Antibody recognition of a Novosphingobium head-tail adaptor

The head-tail adaptor of an unclassified Novosphingobium posed a problem of mixed chemistry. The site combined the amino terminus, several loops and a stretch of strands, with hydrophobic and aromatic side chains scattered among charged ones. A binder had to cover nonpolar surface while compensating any polar group that it deprived of water.

Target sequence: MIAGRLTMRAAIERNEATGSDAWNAPAAPVFVSIGEPVACFIWSEKAADLVDGGKNAETETYRALFALAAPIQPRDVITTVKNRAGVEVLPGRIEIMGPIQRKHTHLECNLRRIS

Starting antibody Fv: VH: EVQLVQSGGGLVQPGRSLRLSCTASGFTSSDSYYSWVRQAPGKGLEWVGFIRSKANGYTTEYAASVKGRFTISRDDSKSIAYLQMNSLKTEDTAVYYCTRNDDYDEYWGQGTLVTVSS VL: DVVMTQSPLSLPVTPGEPASISCRSSQSISSSSSYLLLDWYLQKPGQSPQLLIYLDSQLNSGVPDRFSGSGSGTDFTLKISRVEAEDVGVYYCMQLHSNELFTFGPGTKVDIK

The predicted pose of the binder on its target:
Amino acid sequence: MIAGRLTMRAAIERNEATGSDAWNAPAAPVFVSIGEPVACFIWSEKAADLVDGGKNAETETYRALFALAAPIQPRDVITTVKNRAGVEVLPGRIEIMGPIQRKHTHLECNLRRIS
Amino acid sequence: EVQLVQSGGGLVQPGRSLRLSCTASGFTSSDSYYSWVRQAPGKGLEWVGFIRSKANGYTTEYAASVKGRFTISRDDSKSIAYLQMNSLKTEDTAVYYCTRNDDYDEYWGQGTLVTVSS
Amino acid sequence: DVVMTQSPLSLPVTPGEPASISCRSSQSISSSSSYLLLDWYLQKPGQSPQLLIYLDSQLNSGVPDRFSGSGSGTDFTLKISRVEAEDVGVYYCMQLHSNELFTFGPGTKVDIK
């Protein structure tokens, strides 16, 4: 049932950088594909503006359903989302936010546009 | 062609058991759930349960009305899903449908009538 | 438990005219989201059910664009902009809640008057 509703495909990359550089700072990110595009369905949510206390930022946020076996992790980056016709429907880079909630038939999580 | 062909069913007395089969052919993905949905005569649809894929450990979920009496299983080497129905009651009388997805598309079997009557 | 209701339970229609079917859930699921886990099925006479609309408003493959879905909170609507004779059958809404399993509505029988 729900698996057939996941009509989008997301290409996903993961930061594989480890350790620190020679200055003991975190190593620069090295994003590497995690494999084949993952079955999903993504829709936009209106972000609450952050005001008072230091920021007035408008952040595009999304919610996603992913296949239950999808190998996604928090901080993974979606680079391309295509619909069933193969058309890109969500340009830019989008971060998978934690927590990733495991439901009976699928995964749910929030996403955030980062570029 | 992609299809689900159901078998089993028939007339049984209350308290007896019956096993339904759902044979899948033409599917390109093995990472799909099987679900069972029933429809009592002249009534609406009722979800019965599902079995998750191998990648999800073949775990199952059931509607409260059948939990403890019905068991869903699958044999991926034969592309068959089963519904084992134990301790049958007259209220289990229905047409039983199996369903499965292949990528974007949802497929339904033709339905199998189970009649539970004395 | 979640209870789904539909209105009307019987809907006589004239081909070429619009039709509208309502579905109501006793409990909102994913209420913080702009999308709802609600599907619409059509069961034509003598056939197995078929998916028409998934995730509130998404048309399934091969479904004509005269069908549309919308909803928010606990209230959902399926619309047919211009009914055709092939649209006869029983329409079911079905909801998947975040932590619950599938629940069908009682159905709306659409028939030509």

Every structure and outcome described here was predicted by computation, and none was measured. Binder residues carry the prefix H: or L: for the heavy or light chain, and target residues carry none. Numbering runs sequentially along each chain and follows no antibody convention. Each mutant was made from, and compared with, the best design so far, called the baseline.

1. In a word, the prediction for L:Tyr54Asp with L:Asn99Ser was worse, and the baseline stood. The framework residue L:Tyr54 had lain against Arg5 and Thr7 and hydrogen-bonded to the latter, whereas aspartate only grazed Arg5. The binder shifted, and the salt bridge from H:Glu106 to Arg5 broke. Since position L:99 remained marginal, loss of the ring was the likelier cause.

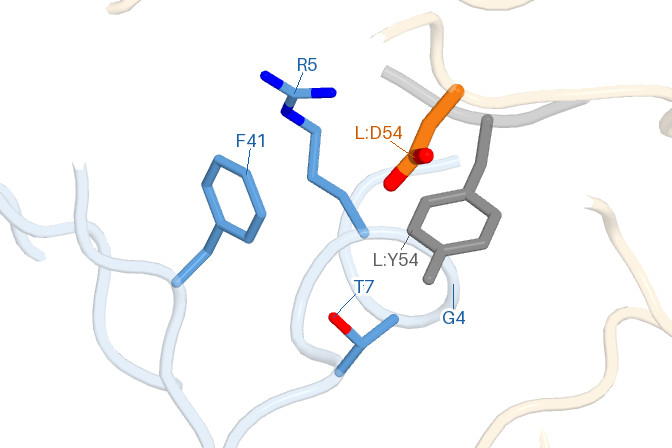
L:Tyr54Asp, with the old side chain gray, the new one orange, and target residues Gly4, Arg5, Thr7 and Phe41 blue. Only one of the repeated predictions is pictured each time, with dashes for its possible hydrogen bonds; the discussion ignores those that don't recur across predictions.

2. Per the model, L:Leu37Met with L:Phe102Leu probably did not alter affinity, and neither was kept. Methionine in CDR-L1 settled against Ile2, Leu65 and His106, where leucine had made little contact, while the smaller residue in CDR-L3 still met Met1. The added packing brought no net advantage.

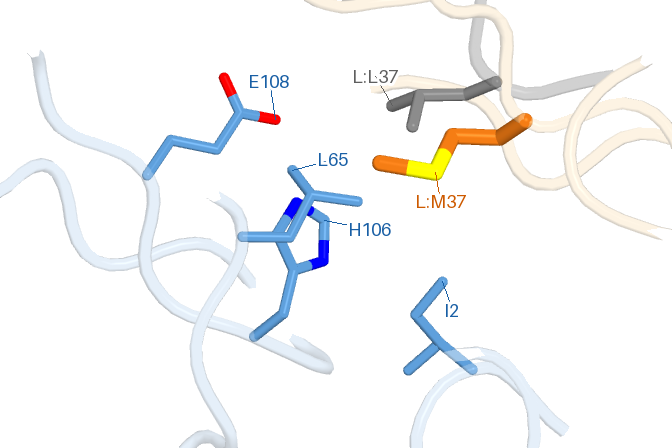
L:Leu37Met beside target Ile2, Leu65, His106 and Glu108.

3. The computed summary for H:Asn101Pro with L:Phe102Trp was a neutral change, leaving the baseline in place. Proline in CDR-H3 stayed against Gly4 but could not reproduce the asparagine's hydrogen bond to the Met1 backbone. Tryptophan preserved the light chain's contact with Met1. A new salt bridge from H:Asp103 to Arg9 may have offset the missing bond.

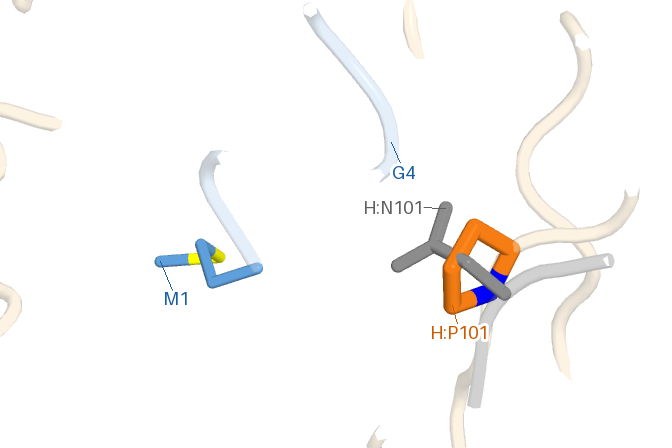
H:Asn101Pro beside target Met1 and Gly4.

4. Put in one word, L:Ser33Val with L:Leu96Tyr was predicted to be better, and this mutant became the baseline. The CDR-L3 leucine had rested on Ile2. Tyrosine covered both Met1 and Ile2 and hydrogen-bonded to Arg5 and the Met1 backbone, its ring and hydroxyl suiting a patch that was partly nonpolar and partly polar. Valine in CDR-L1 retained Trp43 and also reached Glu108. Either substitution could have contributed.

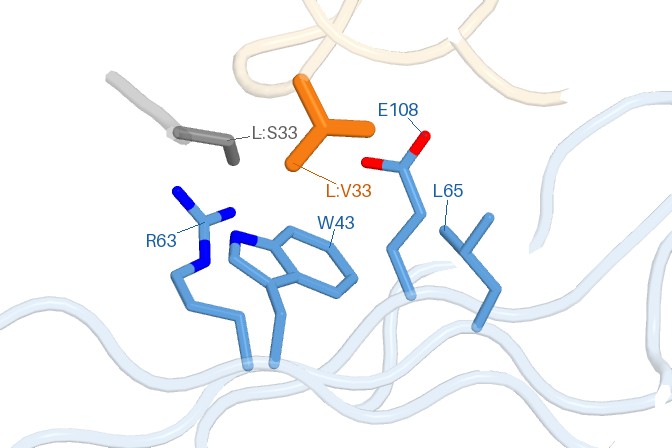
L:Ser33Val near target Trp43, Arg63, Leu65 and Glu108, with the old binder laid onto the new pose.

5. According to the model, L:Leu37Met, L:Tyr96Lys and L:Phe102His together probably lowered affinity greatly, and they were discarded. The binder could no longer be placed reliably, so its new contacts were unknown. L:Leu37Met had been tolerated earlier, which cast suspicion on the others: lysine put a positive charge where tyrosine had bonded to Arg5, and histidine offered Met1 a more polar neighbour.

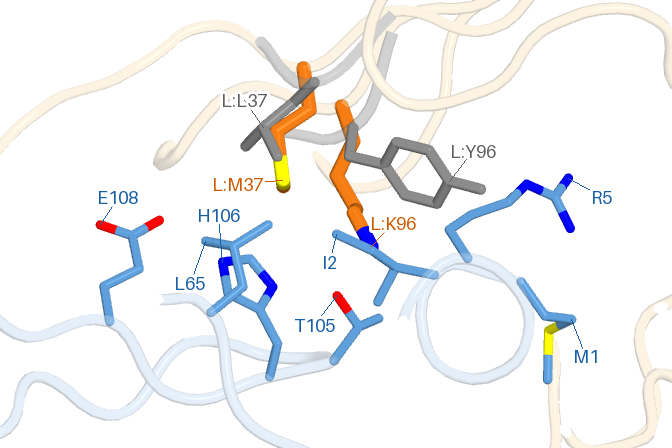
L:Tyr96Lys and L:Leu37Met laid onto the earlier design's pose, near target Met1, Ile2, Arg5, Leu65 and His106.

6. In summary, L:Ser30Ala, L:Leu36Tyr and L:Phe102Trp made a neutral change in the prediction and were not retained. Tyrosine in CDR-L1 kept Trp43 but exchanged Phe41 for Lys46, while neighbouring L:Tyr35 lost its hydrogen bonds to Trp43 and Glu45. Position L:30 stayed clear of the target, and L:102 stayed on Met1. Gains and losses apparently balanced.

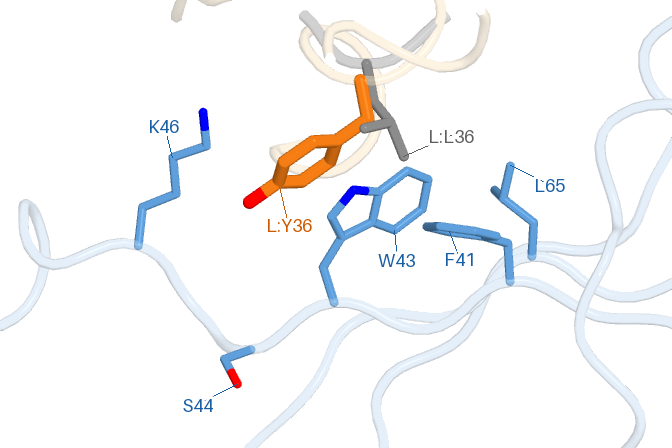
L:Leu36Tyr beside target Phe41, Trp43 and Lys46.

7. The short verdict on H:Phe50Thr, H:Asn101Met and L:Asp39Gln was far worse, as modelled, and the baseline held. No trustworthy arrangement of the complex emerged. Previously H:Phe50 had touched Met1 and Thr105, H:Asn101 had sat against Gly4, and L:Asp39 had formed a salt bridge with Arg5. Removing a ring and a countercharge together was plausibly costly, but the blame could not be divided.

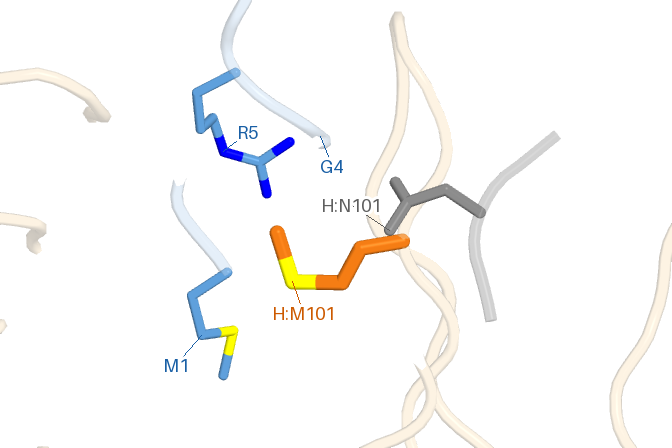
H:Asn101Met with target Met1, Gly4 and Arg5.

8. The model indicated that H:Tyr34Trp with L:Asp39Tyr probably lowered affinity, so the pair was dropped. Neither residue at H:34 made lasting contact with the target. Tyrosine at L:39, in CDR-L1, lay against Ile2 and Arg5 but forfeited the aspartate's salt bridge, suggesting that in this pose extra surface was a poor exchange for charge pairing.

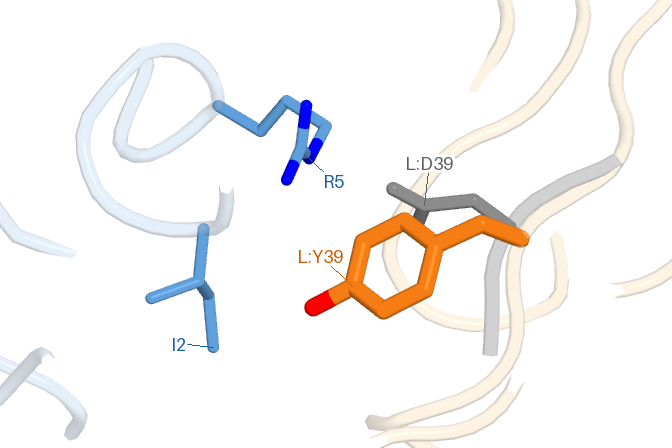
L:Asp39Tyr beside target Ile2 and Arg5.

9. The predicted balance for L:Val33Lys with L:Ser98Gly was neutral, and the baseline remained. Lysine left Trp43 and Glu108 and merely brushed Glu45, while glycine gave up the serine's contact with Lys103 and its backbone hydrogen bond to His104. New hydrogen bonds from H:Asn101 to the Met1 backbone and from H:Tyr104 to Arg9 may have compensated.

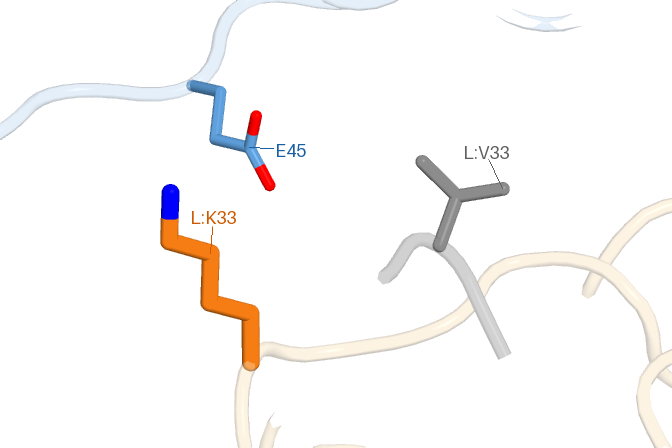
L:Val33Lys near target Glu45, with the old binder laid onto the new pose.

10. One word for H:Tyr33Asp with L:Leu101Pro, as computed, was neutral, and neither went forward. The CDR-H1 tyrosine had touched Met1 and the CDR-L3 leucine His104, but neither replacement engaged the target. Met1 found other partners in H:Asn101, H:Trp108 and L:Met94, so the terminus seemed able to rearrange at little cost.

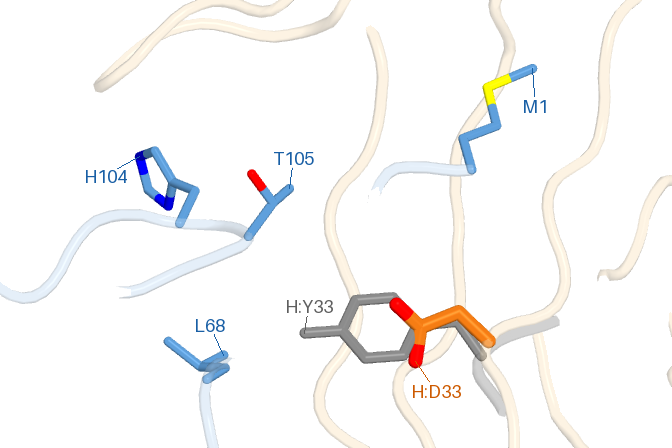
H:Tyr33Asp with target Met1, Leu68, His104 and Thr105.

11. Per the model, H:Tyr104Phe with L:Val33Ile probably left affinity unchanged, and the baseline was kept. Phenylalanine in CDR-H3 lay against Thr7, Arg9 and Arg84 just as tyrosine had, implying that the hydroxyl was dispensable. Isoleucine added Leu65 to the valine's contacts without evident benefit.

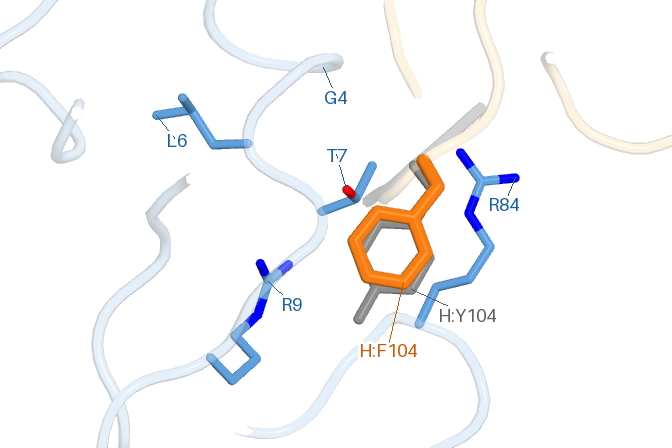
H:Tyr104Phe beside target Thr7, Arg9 and Arg84.

12. The summary for H:Glu106Ala with L:Tyr96Ile was a large predicted setback, and the mutant was rejected. Alanine removed a CDR-H3 salt bridge to Arg5. Isoleucine kept none of the tyrosine's packing against Met1 and Ile2, nor its hydrogen bonds to Met1 and Arg5. The arginine thus lost partners on both chains at once, which may explain the severity.

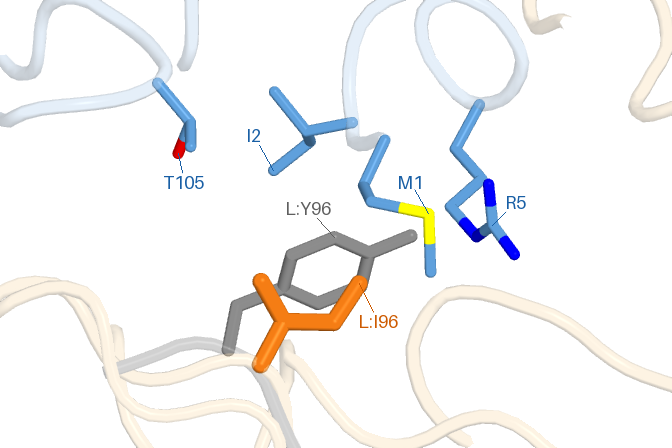
L:Tyr96Ile with target Met1, Ile2, Arg5 and Thr105.

13. Briefly put, L:Leu37Gln, L:Tyr54Glu and L:Glu100Ala were predicted to be far worse, and none was adopted. The modelled complex was too uncertain to interpret. L:Leu37 and L:Glu100 had scarcely reached the target, whereas L:Tyr54 had engaged Arg5 and Thr7. As in the first mutant, an acid seemed unable to stand in for this ring, despite the nearby positive charge.

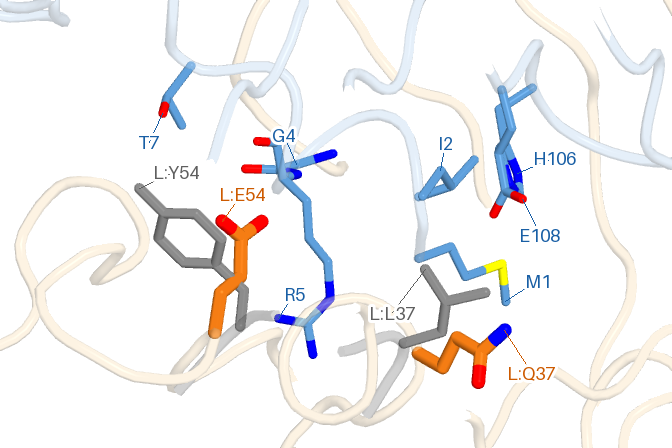
L:Tyr54Glu and L:Leu37Gln with target Ile2, Arg5, Thr7, His106 and Glu108.

14. By the model's account, H:Tyr33Trp with L:Phe102Gln probably raised affinity, and this mutant became the baseline. Tryptophan retained Met1 and extended to Leu68 and Thr105, its broad indole linking the terminus with neighbouring loops. Glutamine nearly relinquished the phenylalanine's contact with Met1. The contacts therefore pointed to tryptophan, although it was never tested alone.

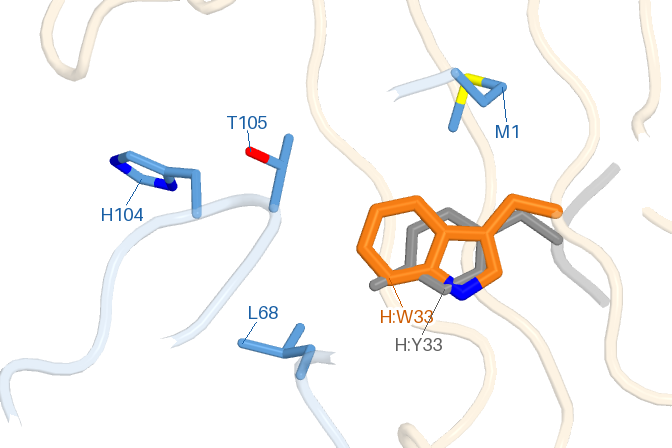
H:Tyr33Trp beside target Met1, Leu68, His104 and Thr105.

15. Taken together, H:Asn101Asp, H:Asp103Tyr and L:Gln102Phe amounted to a predicted improvement, and all were carried forward. The pose shifted. H:Asp101 traded the asparagine's contact with Gly4 for Met1 and Ile2, a hydrogen bond to the Ile2 backbone and a salt bridge with Arg5. At H:103, where aspartate had only skimmed Ala3 and Gly4, tyrosine nestled among Ile2, Leu6, Ala39 and Ala67 and paired its backbone with that of Leu6. The restored L:Phe102 met Met1, Ile2 and Thr105. Nonpolar burial and charge pairing plausibly shared the credit.

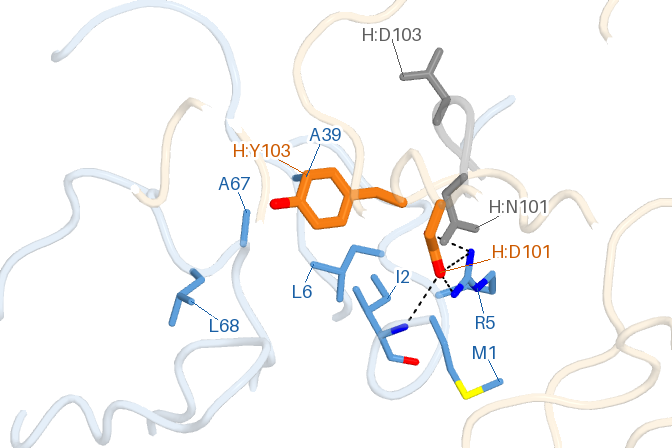
H:Asp103Tyr and H:Asn101Asp near target Ile2, Arg5, Leu6, Ala39 and Ala67, with the old binder laid onto the new pose.

16. In short, the prediction for H:Tyr103Thr, L:Tyr35Trp and L:Leu101Pro was far worse, and the baseline stood. Threonine lost the tyrosine's hydrophobic contacts and its backbone bond, the binder moved, and H:Asp101 parted from Arg5. Tryptophan exchanged a hydrogen bond to Glu45 for contact with Arg63. Proline abandoned His104 but had been tolerated before. The missing ring at H:103 was the leading suspect.

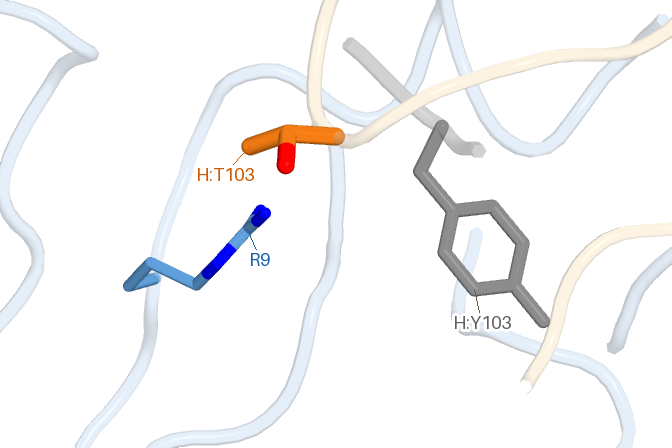
H:Tyr103Thr near target Arg9, with the old binder laid onto the new pose.

17. Per the model, H:Arg52Ile with L:Asp39Ser probably lowered affinity sharply, and both were set aside. Isoleucine in CDR-H2 could not supply the arginine's hydrogen bond to the His104 backbone. L:Asp39 by now only grazed Ile2 and Gly4, and serine made no steady contact. Elsewhere H:Asp101 lost its packing with Ile2, and L:Ser32 a hydrogen bond to Arg63. These changes did not fully explain so large a decline.

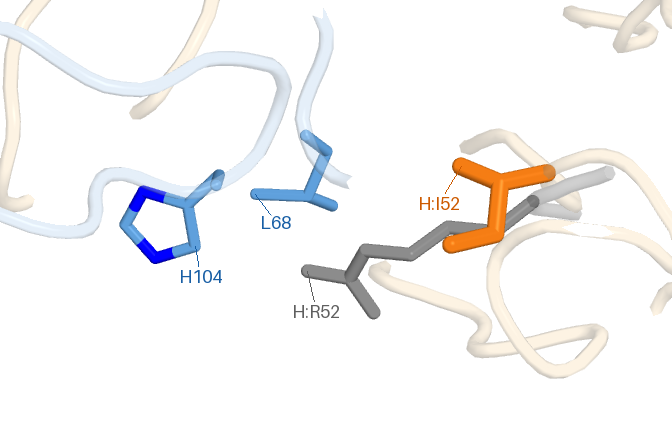
H:Arg52Ile beside target Leu68 and His104.

The best design was mutant 15, which was predicted to be far better than the start and had a confidently modelled interface. It carried H:Tyr33Trp, H:Asn101Asp, H:Asp103Tyr, L:Ser33Val and L:Leu96Tyr, with L:102 returned to its original phenylalanine.

Final sequence: VH: EVQLVQSGGGLVQPGRSLRLSCTASGFTSSDSWYSWVRQAPGKGLEWVGFIRSKANGYTTEYAASVKGRFTISRDDSKSIAYLQMNSLKTEDTAVYYCTRDDYYDEYWGQGTLVTVSS VL: DVVMTQSPLSLPVTPGEPASISCRSSQSISSSVSYLLLDWYLQKPGQSPQLLIYLDSQLNSGVPDRFSGSGSGTDFTLKISRVEAEDVGVYYCMQYHSNELFTFGPGTKVDIK

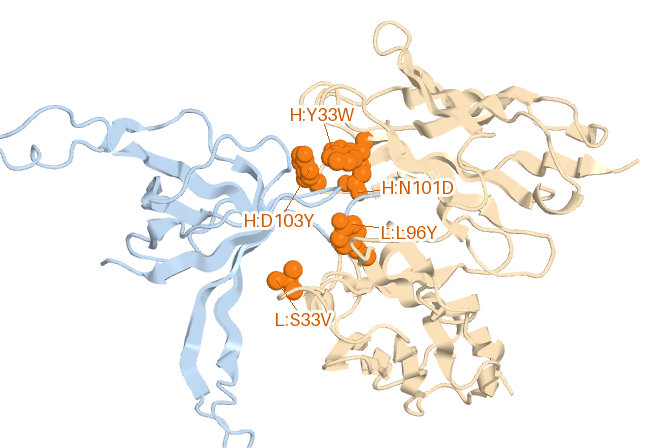
The whole final complex, with the target pale blue, the binder pale orange and the side chains that differ from the start as orange spheres.

The predictions favoured a binder that surrounded the target's amino terminus with aromatic side chains and gave Arg5 an acidic partner. Tryptophan at H:33 spanned Ile2, Leu68 and Thr105, tyrosine at H:103 covered the nonpolar patch around Leu6, and aspartate at H:101 supplied the countercharge. Tyrosine was also favoured at L:96, where it finally lay against Ala3, His104 and His106, and at L:54, beside Arg5 and Phe41. Either tyrosine or phenylalanine served at H:104, while L:33 and L:102 accepted varied side chains.

The predictions disfavoured acids at L:54, lysine or isoleucine at L:96, and a small polar residue at H:103. They also argued against stripping Arg5 of its partners or replacing H:Arg52 and L:Asp39. Because substitutions always came in groups, these preferences remained inferences, and the best supported was for rings on the nonpolar patches with polar partners preserved for Arg5.